The binder covers a largely helical surface on a dehydrogenase from Acidiplasma, where methionine, leucine, isoleucine and aromatic side chains form a hydrophobic patch edged with charged residues. All structures and outcomes here are computed, and none has been tested experimentally.

Target sequence: MDEKTRKSETALYINELLQMNQNEIEKIMRDMIIEMRKATDENYVNFCITVFKVISEMDGDKIRDYLNLRVKANMDLPEMIRDRDLKMMEKALAAAPDDVIQKISKYMPNF

Starting minibinder, 64 residues: EMTLEEVREELERFYEWVKEVLPEEVALFSRHEVVILYLAEKLVFGVTPEEFKRPLRRIAPRRQ

Here is the predicted structure of the unmutated complex.
């Protein structure tokens, strides 16, 4: 899959997600984090980086809403799934472009 | 390369197809949820529409 298509499909994923109510969003996020147990670390981290790139181009309200819900979804998962998710997110934050991180970091919830 | 409009049209055809072949599973989700789950599975695992039937069957019991 080429980068432009991957970015476009990720943008569709995020925009569809943010149209639902918060409880529905958390539920879908938890479903996908559970599914990502089957993913390699590389694919998991790459997905997270692509999401960060996409949301960095959105309005700050959308960045904040996404990040808050993403953290809430993680917090309600079994410990082993939650701990791997946090580790993959940390790796994605370390690997993402600096300008992307600078944009989204001001909306990161404390955790 | 597909345009955003072409992707949306493909997703509409995809939704109608999966509703036809897995009606009981699809009934447990909104259209938004099915599309979101498919896009995520495709982005993370590279699943095709046919391959998406298996993840949908796996996730559906958690909704009951």
């Amino acid at each position: 899959m080429d980068e432009k298509t991957r970015k476009s499909e990720t943008a569709l994923y995020i925009n569809e997600l943010l149209q639902m109510n918060q409880n529905e969003i958390e539920k879908i996020m938890r479903d996908m984090i559970i599914e990502m147990r089957k993913a390699t670390d590389e694919n998991y981290v790459n997905f997270c980086i692509t999401v960060f790139k996409v949301i960095s181009e959105m309005d700050g309200d959308k960045i904040r809403d996404y990040l808050n819900l993403r953290v809430k979804a993680n917090m309600d998962l079994p410990e082993m799934i939650r701990d791997r998710d946090l580790k993959m997110m940390e790796k994605a934050l370390a690997a993402a472009p600096d300008d992307v991180i600078q944009k989204i970091s001001k909306y990161m919830p404390n955790f | 390369e597909m345009t955003l409009e072409e992707v949306r049209e493909e997703l509409e055809r995809f939704y109608e197809w999966v509703k036809e072949v897995l009606p009981e599973e699809v009934a447990l989700f909104s259209r938004h949820e099915v599309v979101i789950l498919y896009l995520a599975e495709k982005l993370v695992f590279g699943v095709t529409p046919e391959e998406f039937k298996r993840p949908l069957r796996r996730i559906a019991p958690r909704r009951q």

Binder helix 3 supplies most of the interface, laying I36, L37, L39, A40, L43 and V44 across the patch around target Y13, I28, M32 and F47. Helix 4 brings arginines up to target D31 and E35, and helix 1 rests against target L12. Each mutant is built on the best design so far, the incumbent, and compared with it.

## Mutant 1: R63M

Binder R63, on helix 4, forms a salt bridge with target D31 and lies against K27 despite their shared charge. Engineered into the starting design, R63M greatly loosens predicted binding and is dropped. The mutant has no reliable placement on the target. Losing the salt bridge probably costs more than relieving the repulsion gains.

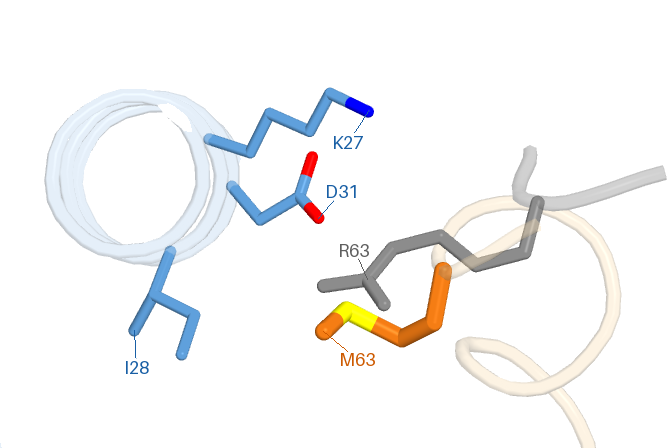
R63M beside target K27, I28 and D31, with the old side chain gray, the new one orange and target residues blue. The close-ups each come from a single predicted structure, whose polar contacts are dashed; the text follows the consensus of the predictions, so the two can differ.

## Mutant 2: H32R

Binder H32, on helix 3, hydrogen-bonds to target E16. The computed verdict on H32R is an improved binder, and it becomes the incumbent. The arginine makes a salt bridge with E16 and lies along target Q19 and M20, while the binder's N-terminus gains backbone hydrogen bonds to target D2 and T5. Charge pairing and the added packing may both help in this background.

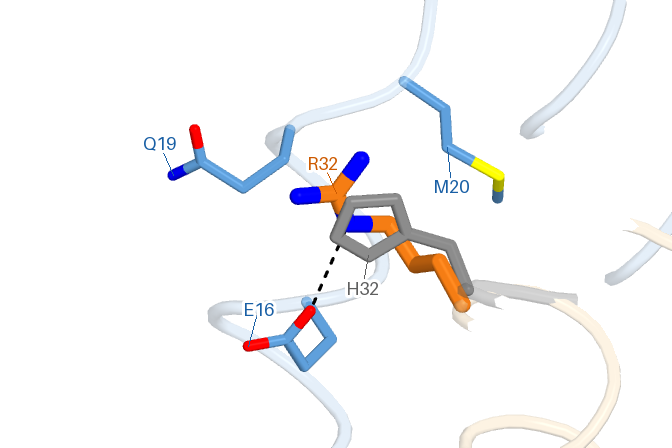
H32R with target E16, Q19 and M20.

## Mutant 3: E33F+F45Q

At opposite ends of helix 3, binder E33 touches target I28, and F45 rests on target E35, K38 and A39. E33F+F45Q leaves a far weaker predicted binder, which is set aside. No dependable bound arrangement emerges. The new ring may crowd the interface, or the lost ring may be needed for packing; the pair cannot separate these effects.

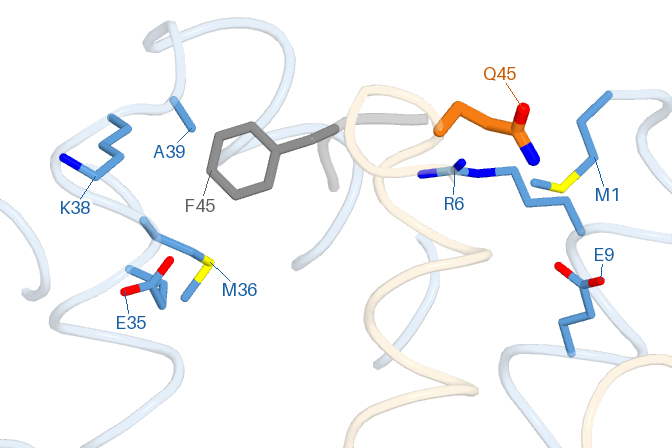
F45Q, laid onto the earlier design's pose, with target M1, R6, E9, E35, M36, K38 and A39.

## Mutant 4: T3S

Binder T3, in the N-terminal loop, only grazes target K4 and S8. Against the target, the T3S form is predicted to perform on a par with the incumbent, which stays. Serine makes no persistent contact, suggesting that the threonine's methyl group contributes little.

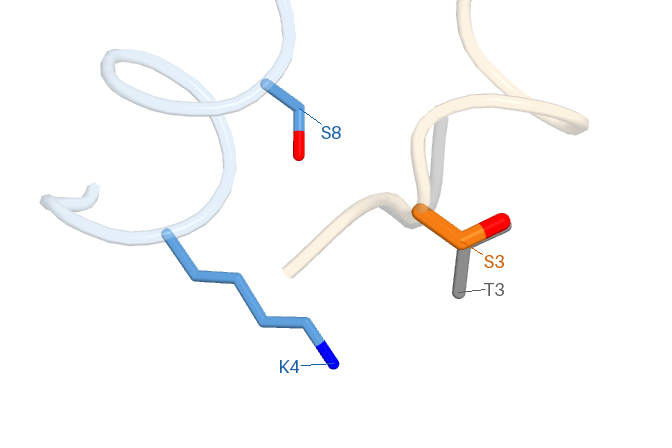
T3S near target K4 and S8.

## Mutant 5: K42H

Binder K42, on helix 3, lies against target M1 and forms a salt bridge with E9. The predicted effect of K42H is much weaker binding, so lysine stays. The complex is too uncertain to read contacts from. Histidine gives up most of the charge, but its rigid ring may also fit poorly, so the salt bridge need not be the explanation.

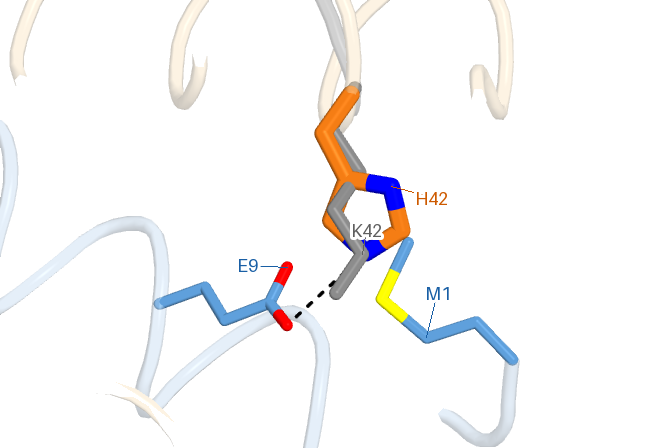
K42H with target M1 and E9.

## Mutant 6: E33D+L37F

Binder E33 and L37, a helical turn apart, both touch target I28, and L37 also meets M32. Introduced into the incumbent, E33D+L37F sharply loosens modelled binding and is discarded. The binder cannot be placed with confidence. A shortened acid could lose packing and a phenyl ring could be awkward in the leucine's space, but neither change is tested alone.

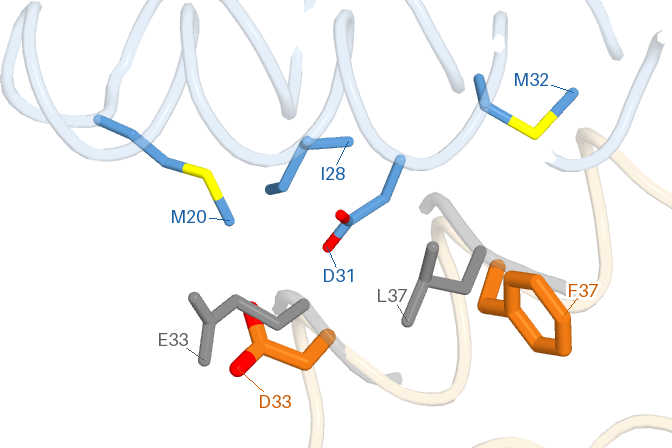
E33D+L37F with target M20, I28, D31 and M32.

## Mutant 7: R8P+L37F

Binder R8, on helix 1, leans on target L12, while L37 sits on target I28 and M32. For R8P+L37F, the predicted verdict is a severely impaired binder, and the incumbent holds. Again there is no trustworthy pose. Suspicion falls on L37F, shared with the previous mutant, although proline could do its own damage by disrupting helix 1.

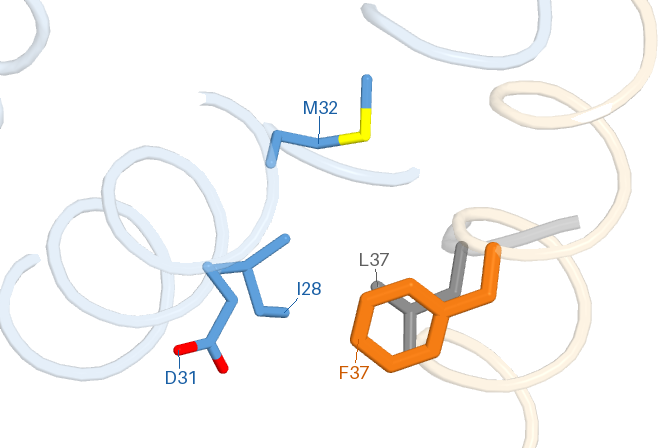
L37F with target I28, D31 and M32.

## Mutant 8: I36A

Binder I36 points from helix 3 into target Y13, E16, L17 and M20. I36A leaves the design a stronger predicted binder and is carried forward with H32R. Alanine touches only Y13, but binder V35 now reaches target E16, and binder E33 reaches M20 while nearing the like-charged E24. The N-terminal hydrogen bonds are lost, as is a contact between binder V7 and target E9. A smaller side chain plausibly lets the helix settle so that its neighbours pack better.

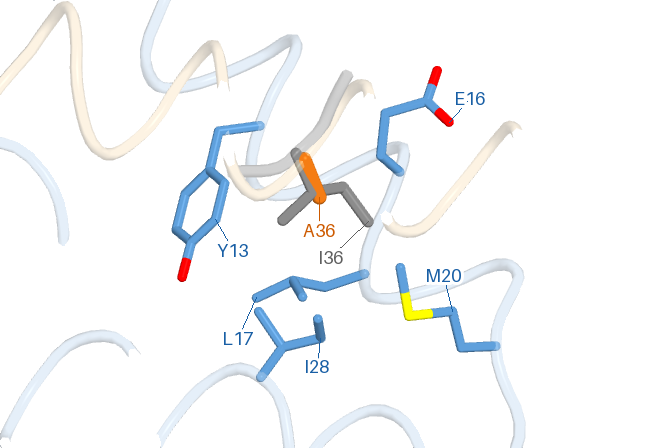
I36A with target Y13, E16, L17, M20 and I28.

## Mutant 9: K42N

Binder K42 still contacts target M1 and pairs with E9. The K42N form is expected to bind about as well as the incumbent and is not adopted. Asparagine only brushes those residues, so the salt bridge looks dispensable here. The contrast with K42H may reflect side-chain shape, or a more tolerant interface now that I36A is present.

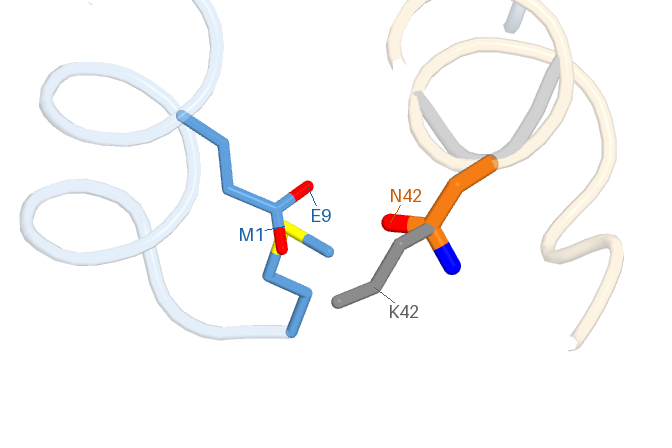
K42N with target M1 and E9.

## Mutant 10: R32H+P61A

Binder R32 pairs with target E16 and touches Q19 and M20; P61, in helix 4, has no lasting target contact. The predicted effect of R32H+P61A is stronger binding, and the new incumbent differs from the start by I36A+P61A. The restored histidine hydrogen-bonds to E16 and keeps the Q19 and M20 packing. A61 makes no regular contact, and binder R62 loses its salt bridge to target D31. Removing proline may steady helix 4, or histidine may suit the interface better after I36A, but neither mutation can claim the credit alone.

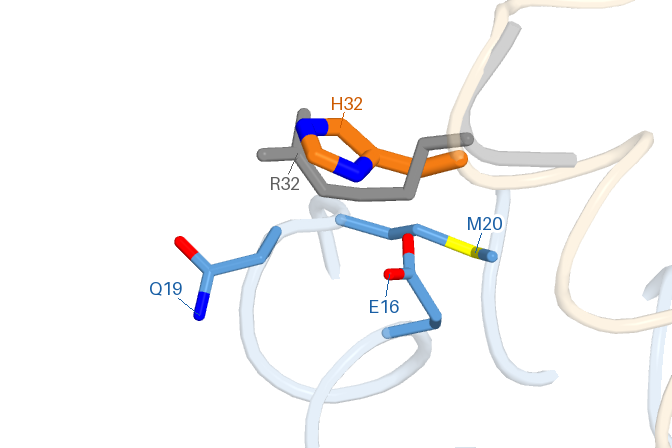
R32H with target E16, Q19 and M20.

## Mutant 11: L37W

Binder L37 sits against the hydrophobic target pair I28 and M32. Built into the incumbent, L37W loosens predicted binding and is rejected. Tryptophan keeps those partners and adds target D31, and binder R62 regains its D31 salt bridge, but binder R58 stops packing against target K38. The bulky ring may disturb the fit despite the added contacts.

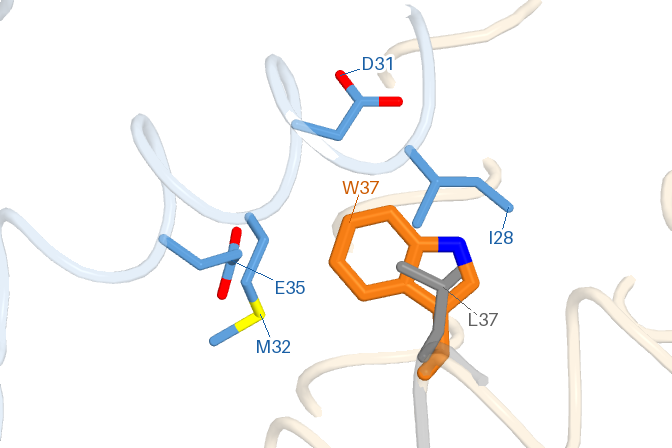
L37W with target I28, D31, M32 and E35.

## Mutant 12: S30H

Binder S30, in the loop before helix 3, makes only glancing contact with target E24. The computed verdict on S30H is a badly impaired binder, so serine stays. Histidine finds no stable partner, and binder R58 loses its packing against target K38. The contacts do not explain so large a loss; perhaps the loop needs a small residue.

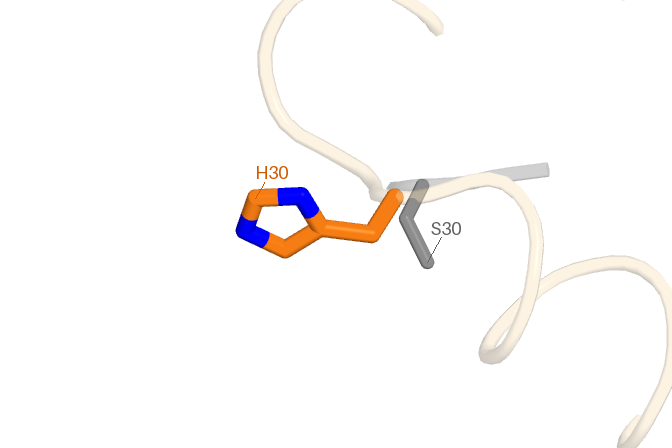
S30H, with the old binder laid onto the new pose and no target residue close enough to draw.

## Mutant 13: L37D

Here an acid replaces binder L37 over target I28 and M32. L37D leaves a weaker predicted binder and is not kept. Aspartate scarcely reaches I28, binder E33 and E41 come off target M20 and M32 respectively, and binder V44 picks up M32. A short, charged side chain probably covers this greasy surface poorly.

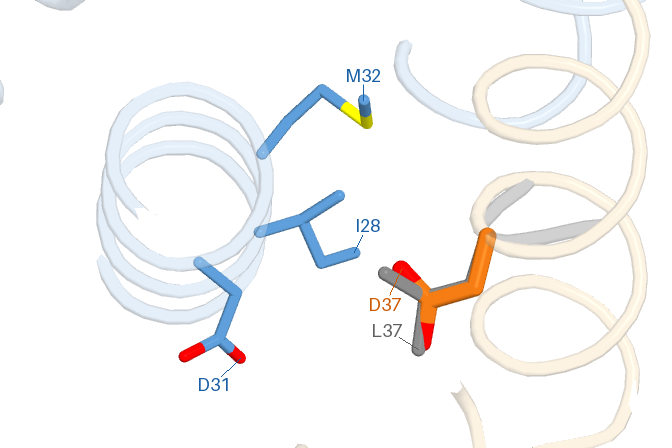
L37D with target I28, D31 and M32.

## Mutant 14: V44Y

Binder V44, late in helix 3, nestles against target M36 and F47 and has a backbone hydrogen bond with N43. The V44Y form is predicted to perform worse than the incumbent, so valine stays. Tyrosine still meets M36 and F47, but the N43 bond disappears, as does the backbone hydrogen bond between binder L43 and target R6. The larger side chain may prop this end of the helix away.

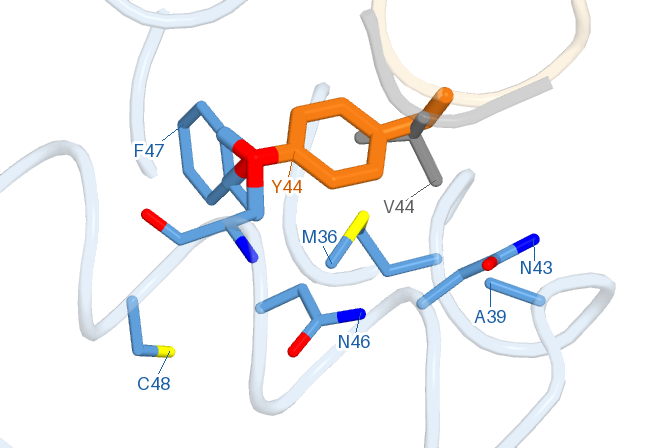
V44Y with target M36, A39, N43, N46, F47 and C48.

## Mutant 15: E41Y

Binder E41, on helix 3, touches target M32 and sits near the like-charged E35. With E41Y, binding is expected to be neither stronger nor weaker, and the incumbent stands. Tyrosine keeps M32 and hydrogen-bonds to E35, while binder K42 loses packing against target E9. Either these changes offset each other or the original repulsion costs little.

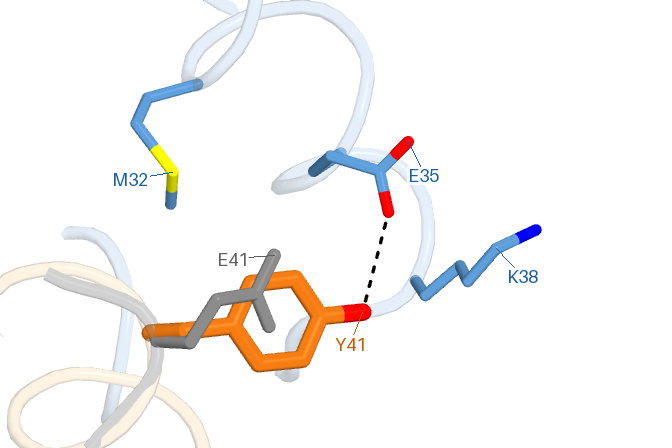
E41Y with target M32, E35 and K38.

## Mutant 16: L39V+P55R

Binder L39, on helix 3, lies over target L12 and Y13, and P55, on helix 4, skims target E35. Engineered into the incumbent, L39V+P55R loosens computed binding and is dropped. Arginine gains a salt bridge with E35, while valine keeps Y13 but trades L12 for E9. Binder K42 loses packing, and L43 loses its backbone bond to target R6. The shorter, branched valine may unsettle helix 3, though P55R could share the blame.

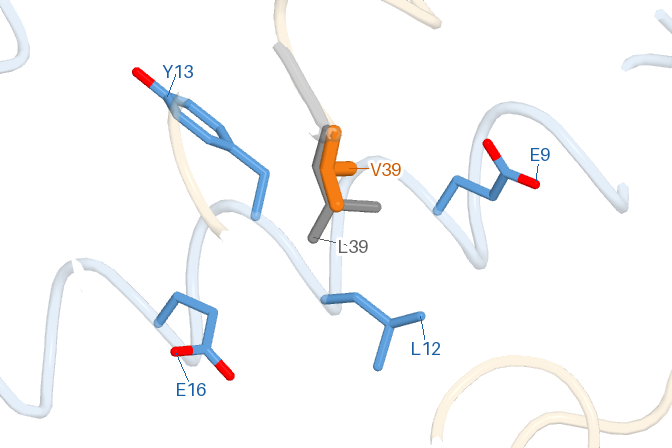
L39V with target E9, L12, Y13 and E16.

## Mutant 17: E33Q+E41H

Binder E33 touches target M20 and I28 near E24, and binder E41 touches target M32 near E35. The predicted verdict on E33Q+E41H is an equivalent binder, so both glutamates stay. The new residues preserve the packing, and histidine hydrogen-bonds to E35. Relieving both like-charge pairings brings no clear gain, suggesting that neither is a serious liability.

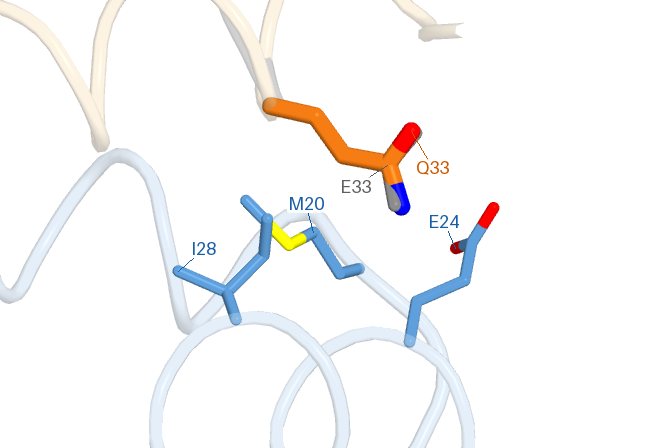
E33Q with target M20, E24 and I28.

## Mutant 18: S30M

Binder S30 lies in its loop at the fringe of the interface, just within reach of target E24. S30M leaves a far weaker predicted binder and is discarded. Methionine makes no sustained contact, yet the binder shifts, and its L37 and E41 both leave target M32. Together with S30H, this suggests that serine helps set up the approach into helix 3.

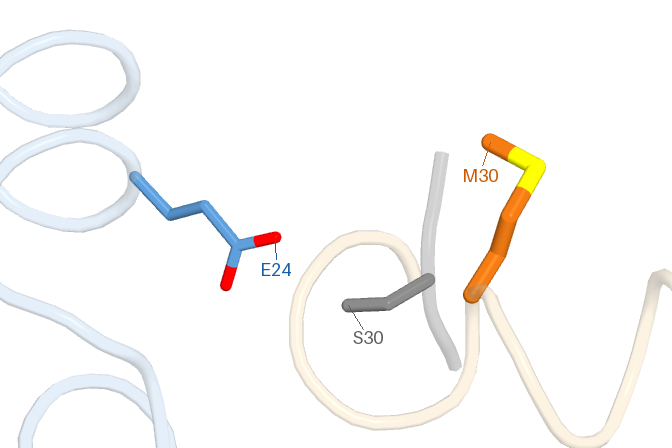
S30M near target E24.

## Mutant 19: A36Y

Binder A36 touches only target Y13. Against the target, the A36Y form is predicted to perform far worse than the incumbent, so alanine stays. Tyrosine hydrogen-bonds to Y13 and reaches L17 and I28, but binder L37 and E41 lose target M32, and K42 loses target M1. The ring probably acts as a wedge under the helix, consistent with alanine also outranking isoleucine here.

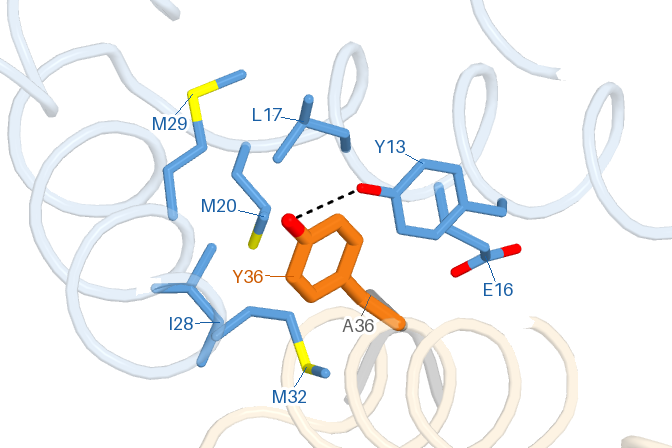
A36Y with target Y13, E16, L17, M20, I28, M29 and M32.

## What this surface wants

The best design overall is the starting binder with I36A+P61A. Its modelled interface is confident, and it is predicted to bind far better than the start.

Final sequence: EMTLEEVREELERFYEWVKEVLPEEVALFSRHEVVALYLAEKLVFGVTPEEFKRPLRRIAARRQ

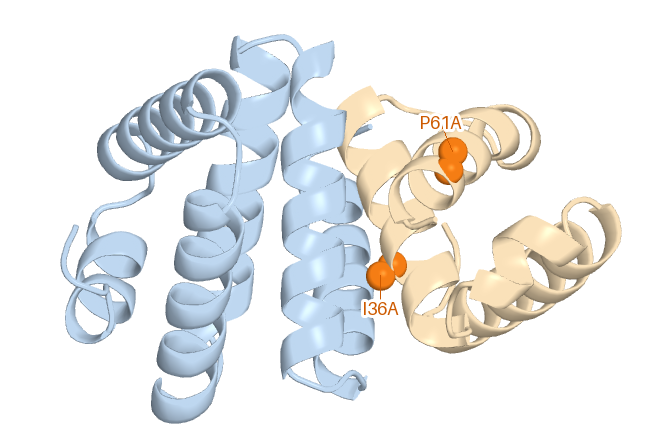
The final complex, with the target pale blue, the binder pale orange and the changed side chains, A36 and A61, as orange spheres.

The predictions favor a helix 3 that lies close against the hydrophobic patch. Binder A36 and A40 offer small side chains to target Y13, leucine at 37 covers target I28 and M32, and compact valine at 44 fits target M36 and F47. Binder L39, L43 and F45 extend this face, although neither they nor A40 are tested alone.

At the edges, the favored design places binder H32 as a hydrogen-bond partner for target E16, and R58, R62 and R63 opposite target D31 and E35, with direct support for keeping R63. Binder positions 3 and 41 tolerate the changes tried, 33 accepts glutamine alongside E41H, and 42 accepts asparagine in the I36A background. Alanine at 61 is supported only in combination with R32H.

The predictions argue against bulky residues at binder positions 36 and 44, aromatic or acidic residues at 37, histidine at 42 in the background tested, and larger replacements for loop residue S30. Above all, they favor side chains that let the whole helix sit well over those that merely add contacts of their own.